A lone phenylalanine, the last residue of the chain, marks one end of the site on this target, a sequence from bacterial ribonuclease Z. The rest of the site is mostly helical, with acidic side chains interspersed among leucines, isoleucines and a methionine. The starting design was a 72-residue minibinder that met it with two helices.

Target sequence: MIVKKGANYTLIKPKAKDFDTFLAEFDALYKGLNQTNLILDLSKITNNSAKNINQLLPMLKQSKLLKKSFIVVAQAINIESISNQITCTPTLLEAKDILEMEMIERDLGF

Starting binder: NERRRRRRWFYYNFYRYLLEKVAAYGGPEQLELLEYHIRQRYEVAEEEGDEEEEEFLEELLEEIEEERRRRA

Predicted structure:
């Protein structure tokens, strides 16, 4: 997977097009990444599904405990089947906007 | 353009939501932090020449001053 540092986040992009291959790699590296806000850009994964996205929930919950954002970029998914605890948005631009909002909200103590 | 207009509405509603929470539950430090974030966004709007966003943000800054006066 590709790891890119932004100003206030780490951007994660799969090299693989298969979700299970990506998940195995990401799960192995997550503890080294969870001290930053994370944007997972899964737009190149060909088998994105709500079931697959929901497998990210344990790591997302850990990031929330660490007061770090965990935002997923994916398209063509049945949004109603994704856990309401997962922030999933269709574009990277929207993910960056959501991150800014979450950071400001935390900065204010909410 | 439609995407930019949607984004302005998104940020306006977000900042208004935060102002309402600060008015209800926040102290002077939260007002100051909220003002800081709005002014940072305003500087970007000025650089981009986005007069509609400037007007939204000016409205929010005025509401922050009204809240300060209400608390004084």
């Amino acid at each position: 997977m590709i790891v890119k540092k932004g100003a206030n986040y780490t951007l994660i992009k799969p090299k693989a097009k298969d979700f299970d291959t990506f998940l195995a790699e990401f799960d192995a590296l997550y503890k080294g990444l969870n001290q930053t806000n994370l944007i997972l850009d899964l737009s190149k994964i060909t088998n994105n599904s709500a079931k697959n996205i929901n497998q990210l929930l344990p790591m997302l919950k850990q990031s929330k405990l660490l007061k770090k954002s965990f935002i997923v970029v994916a398209q063509a998914i049945n949004i109603e089947s994704i856990s309401n605890q997962i922030t999933c948005t269709p574009t990277l631009l929207e993910a960056k906007d959501i991150l800014e909002m979450e950071m400001i909200e935390r900065d204010l103590g909410f | 353009n439609e995407r930019r207009r949607r984004r302005r509405w998104f940020y306006y509603n977000f900042y208004r939501y935060l102002l309402e929470k600060v008015a209800a539950y926040g102290g002077p430090e939260q007002l100051e932090l909220l003002e800081y974030h709005i002014r940072q966004r305003y500087e970007v709007a000025e650089e981009e020449g986005d007069e509609e966003e400037e007007e939204f943000l000016e409205e929010l800054l005025e509401e922050i001053e009204e809240e300060r006066r209400r608390r004084a």

Every structure and every effect on binding here came from a prediction model, and none was measured. Each design was made from the current lead, initially the starting binder, and compared with it. Below, residues numbered under 40 belong to the binder, and those above 80 to the target.

## Design 1: L33V and L34R

Leu33 and Leu34, on the binder's second helix, both rested against the target's Leu108. Introducing L33V and L34R sharply lowered the predicted affinity. The model could not place the variant reliably, so its contacts were unknown. Shortening one leucine and charging the other probably removed nonpolar cover from Leu108.

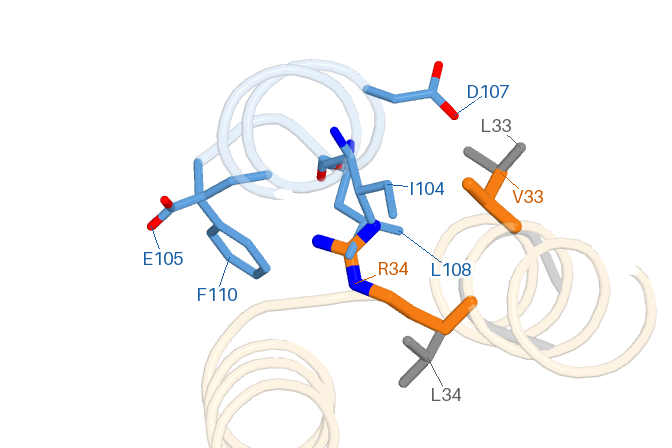
L33V and L34R near target Ile104, Asp107 and Leu108, with the variant laid onto the earlier pose, old side chains gray, new ones orange and target residues blue. In every panel, a dashed line is a polar contact in that particular model; the discussion ignores those that don't recur across predictions.

## Design 2: F10Y and L33F

Phe10, on the first helix, lay against the target's Met101, and Leu33 against Leu108. Following F10Y and L33F, predicted binding was reduced. Tyr10 only grazed Met101, while Phe33 made faint contact with Asp107 and Leu108. Both larger side chains seemed to fit less snugly, and either could have been responsible.

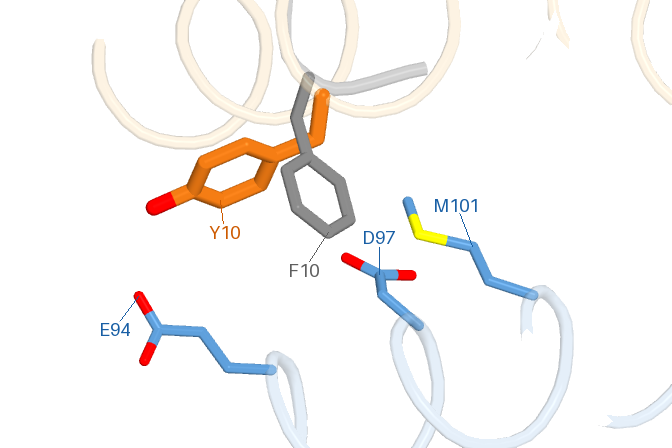
F10Y beside target Glu94, Asp97 and Met101.

## Design 3: K21R and L33R

Lys21, on the first helix, formed a salt bridge with the target's Glu105 and touched Phe110, while Leu33 met Leu108. The model classed K21R with L33R as affinity-neutral. Arg21 kept only the Phe110 contact, and Tyr17 lost its hydrogen bond to Glu105. However, Arg33 paired with Asp107 and Arg7 reached Leu93, so gains may have offset losses.

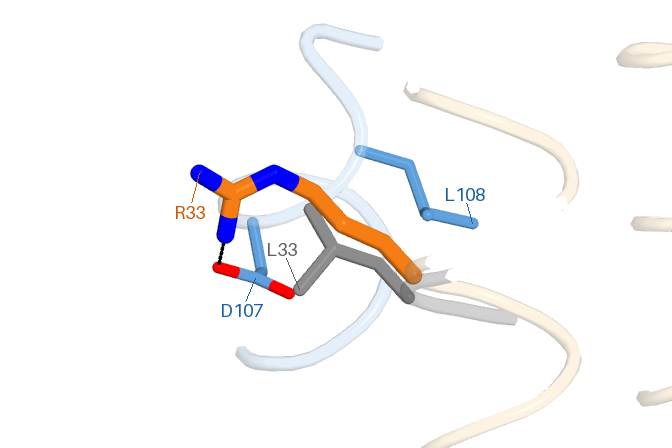
L33R beside target Asp107 and Leu108.

## Design 4: Y11F and L18W

On the first helix, Tyr11 hydrogen-bonded to the target's Asp97 and Glu100, and Leu18 lay against Glu105 and Leu108. Computed binding with Y11F and L18W was essentially unaltered. Phe11 sat against Asp97, Glu100 and Met101, and Trp18 extended to Phe110. Tyr15 and Gln30 gained contacts, while Tyr17 and Leu33 lost theirs. Broader packing plausibly made up for the missing hydrogen bonds.

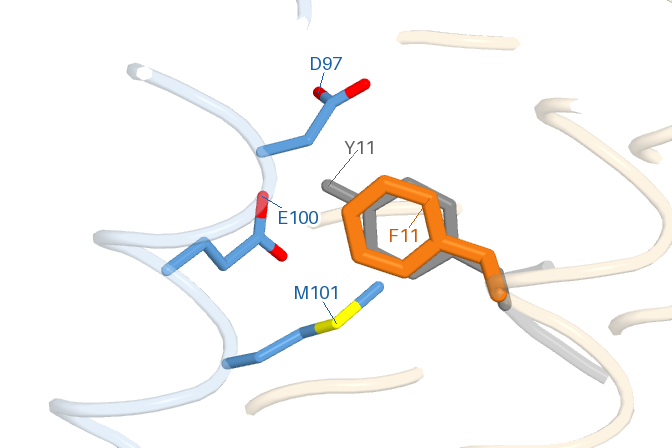
Y11F beside target Asp97, Glu100 and Met101.

## Design 5: R7K and Y11F

Arg7, early in the first helix, formed a salt bridge with the target's Asp97, which also accepted a hydrogen bond from Tyr11. The predicted outcome of R7K and Y11F was no real change in binding. Lys7 preserved the bridge, Phe11 again lay against Asp97, Glu100 and Met101, and Arg3 reached Leu93. The tyrosine hydroxyl appeared dispensable.

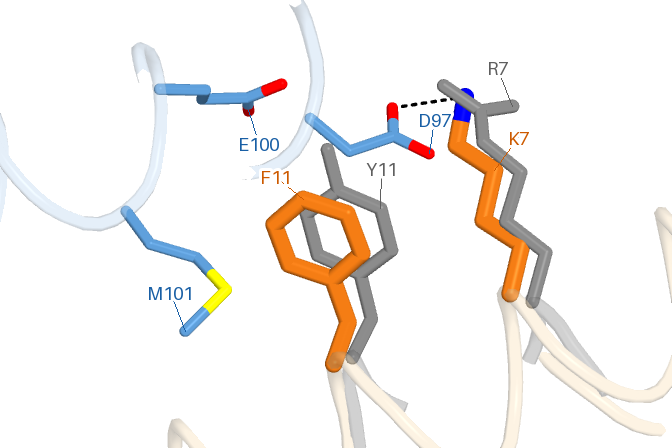
R7K and Y11F beside target Asp97, Glu100 and Met101.

## Design 6: K21R and H37Y

Lys21 contacted the target's Glu105 and Phe110. His37, on the second helix, touched Ile104 and hydrogen-bonded to Asp107. Following K21R and H37Y, the binder was expected to bind about as tightly as the current lead. Tyr37 kept the histidine's interactions and also leaned on Asp107, and Gln30 reached Leu108. Both Arg21 and Tyr17 were left without bonds to Glu105, possibly cancelling any benefit.

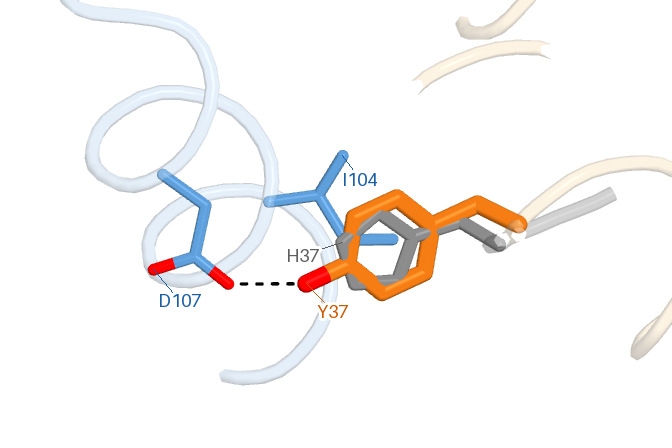
H37Y beside target Ile104 and Asp107.

## Design 7: Y15F and H37Y

Tyr15, on the first helix, only brushed the target's Ile104, while His37 met Ile104 and Asp107. Introducing Y15F and H37Y raised the predicted affinity, and this design became the current lead with both swaps. Tyr37 hydrogen-bonded to Asp107 and lay against both it and Ile104, and Leu33 also reached Asp107. Phe15 made no lasting contact. The larger ring at 37 was a plausible source of the gain, though neither swap was tested alone.

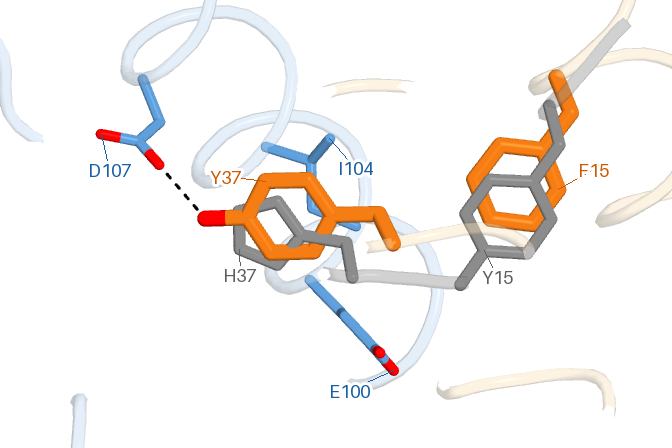
Y15F and H37Y near target Glu100, Ile104 and Asp107.

## Design 8: F14I and K21F

Phe14, midway along the first helix, covered the target's Met101 and Ile104, and Lys21 contacted Glu105 and Phe110. Following F14I and K21F, modelled binding was greatly reduced. No trustworthy pose emerged, so the cause stayed unclear. A branched isoleucine or a bulky new ring might have disturbed the seating of the helix.

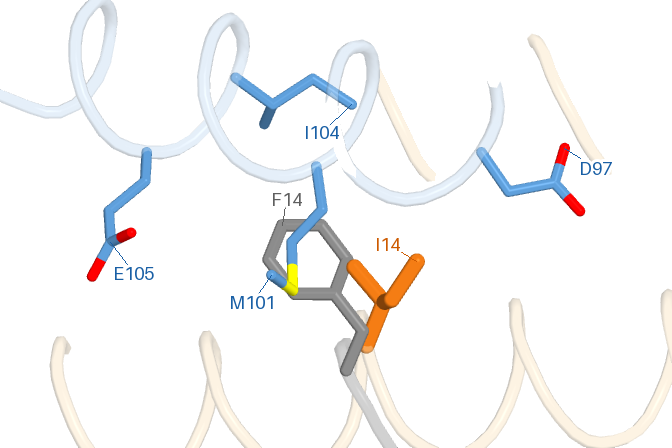
F14I near target Met101, Ile104 and Glu105.

## Design 9: K21R and L33R

In the current lead, Leu33 touched the target's Asp107 and Leu108, and Lys21 still met Glu105 and Phe110. The prediction for K21R with L33R was affinity-neutral. Arg33 formed a salt bridge with Asp107 and a hydrogen bond to its backbone. Arg21 lacked the Glu105 bridge, and Leu18 reached Phe110. As in design 3, one ion pair seemed to have been traded for another.

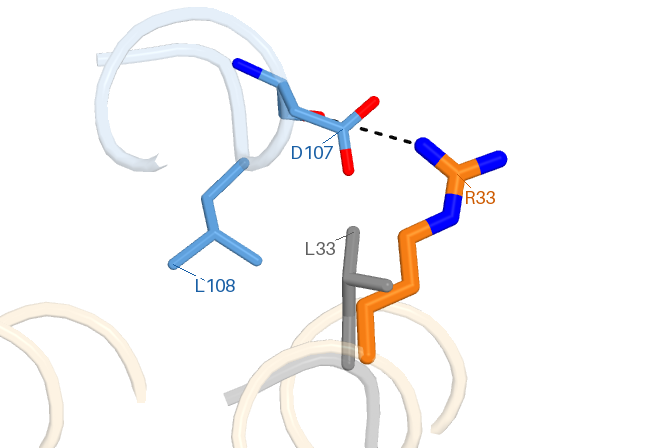
L33R beside target Asp107 and Leu108.

## Design 10: Y11W and F14L

Tyr11 hydrogen-bonded to the target's Asp97 and Glu100 and touched Met101, while Phe14 covered Met101 and Ile104. For Y11W and F14L, the model computed roughly unaltered binding. Trp11 lay against Asp97 and Glu100 without hydrogen bonds, and Leu14 reached only Met101. Tyr17, Leu18 and Lys21 all let go of Glu105. These losses did not explain the even result, but suggested that the Glu105 contacts mattered little.

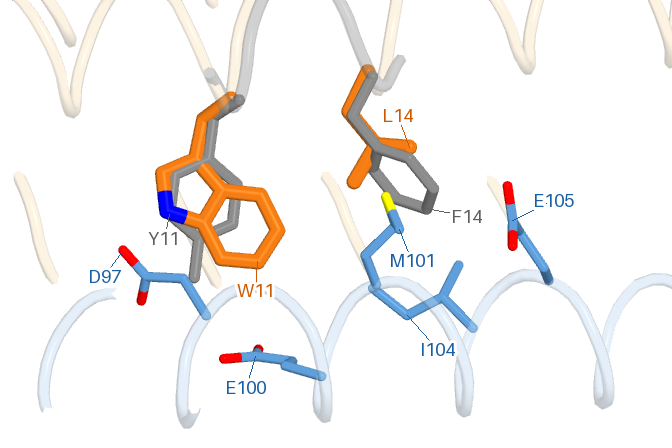
Y11W and F14L beside target Asp97, Glu100, Met101 and Ile104.

## Design 11: F14I and L34V

Phe14 sat over the target's Met101 and Ile104, and Leu34 against Leu108. The predicted outcome of F14I and L34V was a large loss of binding. Ile14 retained only Met101, and Val34 scarcely reached Leu108. Leu18 picked up Ile104, but Tyr11 came away from Asp97. Valine was probably too short at 34. Since leucine had been tolerated at 14, any harm from isoleucine more likely came from its branching near the backbone than from the missing ring.

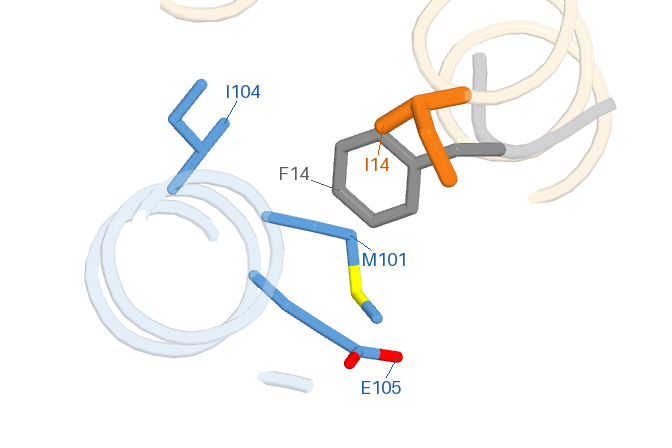
F14I beside target Met101, Ile104 and Glu105.

## Design 12: R7H and Y11L

Arg7 was paired with the target's Asp97, and Tyr11 contacted Asp97, Glu100 and Met101. Following R7H and Y11L, the binder was predicted to hold the target about as tightly as the current lead. His7 hydrogen-bonded to Asp97 and rested against it, while Leu11 made no persistent contact. Despite its many interactions, Tyr11 apparently contributed little.

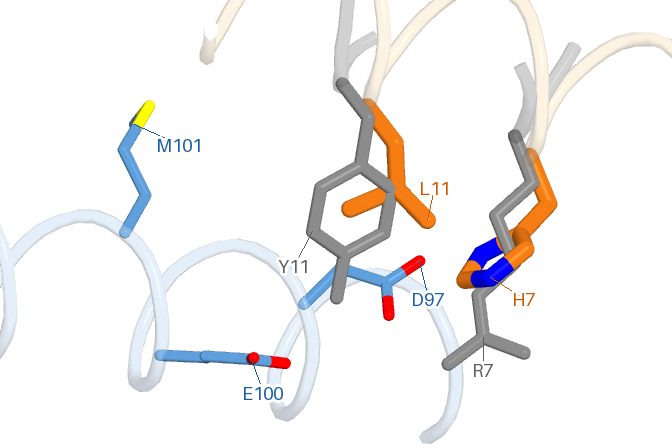
R7H and Y11L near target Asp97, Glu100 and Met101.

## Design 13: F14Y and L18Q

Phe14 touched the target's Met101 and Ile104, and Leu18, a helical turn away, touched Glu105 and Leu108. Introducing F14Y and L18Q lowered the predicted affinity substantially. Tyr14 kept the ring's contacts and added hydrogen bonds to the backbone of Met101 and Glu105. Gln18 retained only Leu108, and Tyr17 lost its bond to Glu105. Burying polar groups in this greasy patch may have cost more than the new bonds returned.

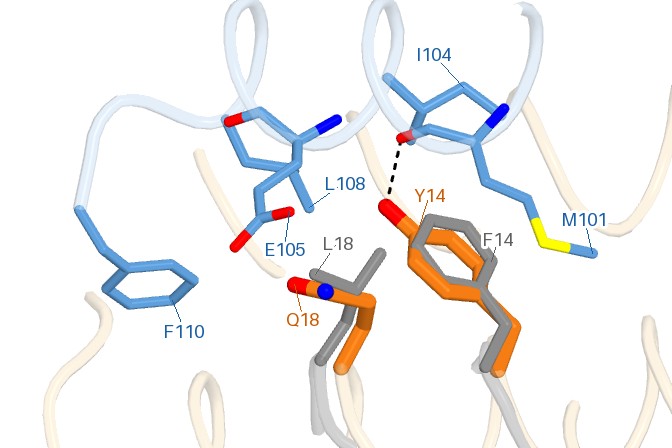
F14Y and L18Q beside target Met101, Ile104, Glu105 and Leu108.

## Design 14: L34D and Y37F

Leu34 rested on the target's Leu108, while Tyr37 lay against Ile104 and Asp107 and hydrogen-bonded to the latter. Following L34D and Y37F, computed binding was much reduced, and the model found no dependable placement. Aspartate would put a negative charge against a leucine on an already acidic surface, and phenylalanine could not hydrogen-bond to Asp107. Either might have hurt.

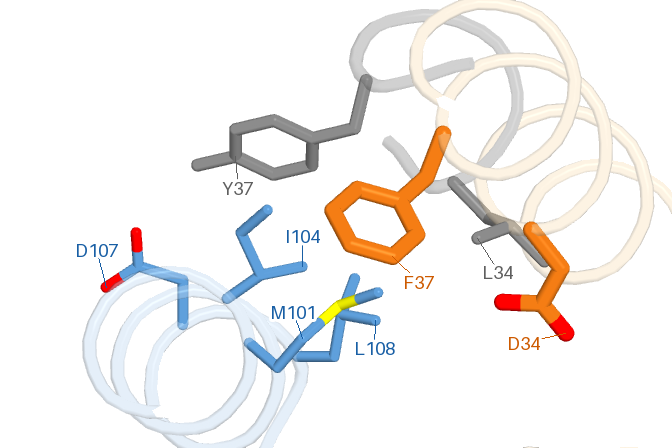
L34D and Y37F near target Ile104, Asp107 and Leu108.

## Design 15: R3Y and K21I

Arg3, near the binder's amino terminus, had no regular partner, while Lys21 met the target's Glu105 and Phe110. The model classed R3Y with K21I as affinity-enhancing, and both swaps passed into the current lead. Tyr3 lay across Leu93, Glu94 and Asp97, hydrogen-bonding to Asp97. Ile21 kept the Phe110 contact without the salt bridge, Phe15 reached Ile104, and Leu18 left Glu105. Tyrosine probably extended the interface, while isoleucine offered Phe110 a nonpolar neighbor.

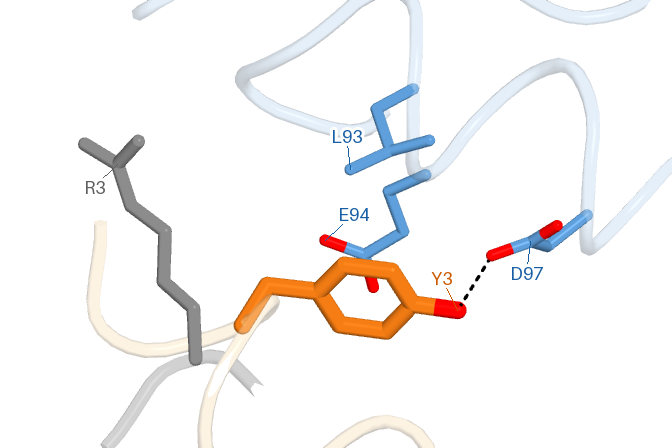
R3Y beside target Leu93, Glu94 and Asp97, with the old binder laid onto the new pose.

## Design 16: R7K and I21K

Arg7 formed a salt bridge with the target's Asp97, and Ile21 touched Phe110. Computed binding with R7K and I21K was weaker. Lys7 maintained its bridge, Lys21 recovered the one to Glu105 while still touching Phe110, and Leu18 regained Glu105. Because R7K had been tolerated in design 5, losing isoleucine was the likelier cause. An exposed ion pair competes with water and can be worth less than nonpolar packing.

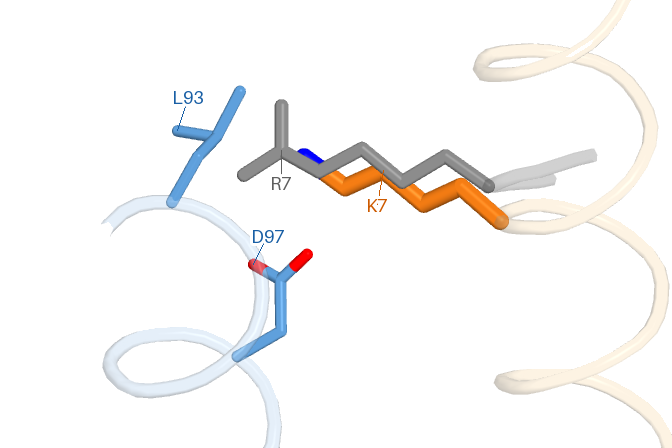
R7K beside target Leu93 and Asp97.

## Design 17: R8H and F14G

Arg8, on the first helix, made no sustained contact, whereas Phe14 now touched the target's Met101, Ile104 and Glu105. The predicted outcome of R8H and F14G was a gain in binding, and the design became the current lead with both swaps. His8 also stayed clear of the target, and Gly14 hardly met Met101. Around the vacated space, Phe10 gained Asp97, Phe15 gained Met101, and Leu18 regained Glu105. Removing the ring may have let these neighbors settle closer, although an indirect effect of His8 could not be excluded.

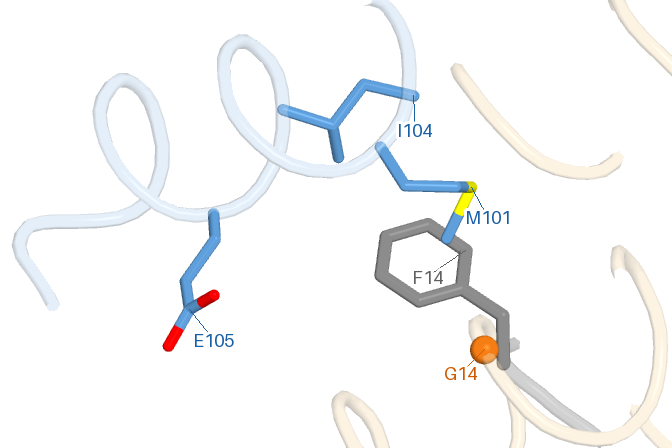
F14G beside target Met101, Ile104 and Glu105.

## Design 18: R6Y and F10V

On the first helix, Arg6 formed a salt bridge with the target's Glu94, and Phe10 spanned Asp97, Ile98 and Met101. Following R6Y and F10V, the binder was expected to bind far less tightly. Tyr6 touched Glu94 without a charge to pair, and Val10 fell short of Met101. Tyr3 no longer lay against Asp97, and Arg4 lost Leu93. Together, the swaps probably loosened this end of the helix.

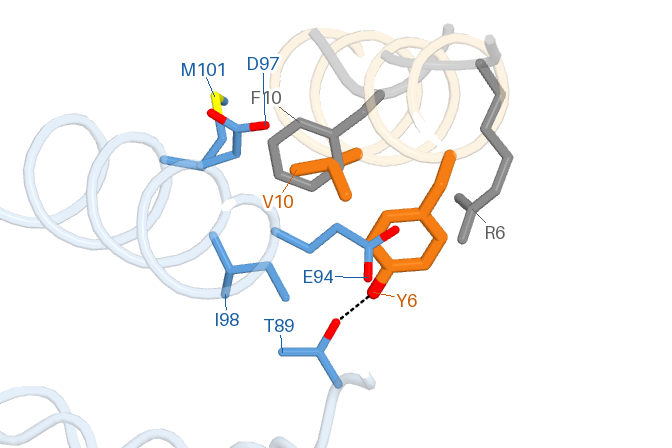
R6Y and F10V beside target Glu94, Asp97, Ile98 and Met101.

## What the target wants

Design 17 was the best overall, carrying R3Y, R8H, F14G, Y15F, K21I and H37Y. Its interface was modelled with confidence, and its predicted binding was far better than that of the starting binder.

Final binder: NEYRRRRHWFYYNGFRYLLEIVAAYGGPEQLELLEYYIRQRYEVAEEEGDEEEEEFLEELLEEIEEERRRRA

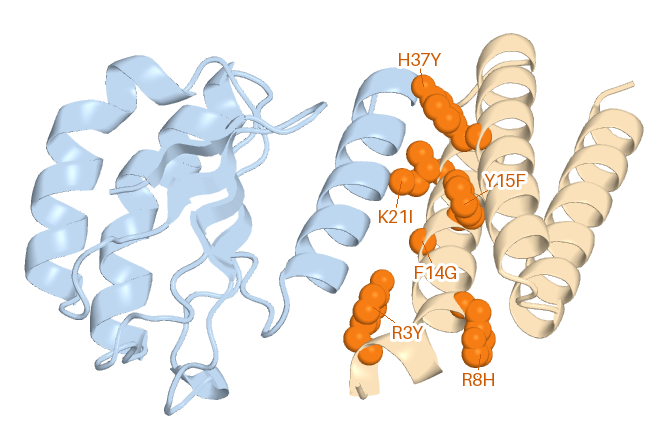
The final complex, with the target pale blue, the binder pale orange, and side chains that differ from the start as orange spheres.

The predictions favored nonpolar cover along the target's Ile98, Met101, Ile104, Leu108 and Phe110, supplied by the binder's Phe10, Phe15, Leu18, Ile21, Val22, Leu33 and Leu34. At the acidic edges, they favored tyrosines at 3 and 37, which both packed and hydrogen-bonded, with Arg6 facing Glu94 and a positive or hydrogen-bonding residue at 7 facing Asp97. Position 11 was permissive, position 33 accepted arginine, and salt bridging to Glu105 seemed expendable. Position 14 needed no large side chain and fared best as glycine.

The predictions disfavored designs with a shorter or charged residue at 34, tyrosine or valine at 10, isoleucine at 14, valine or phenylalanine at 33, or polar groups at both 14 and 18. Because swaps always came in pairs, each preference remained an inference, with the most consistent support for keeping Leu34 against the target's Leu108.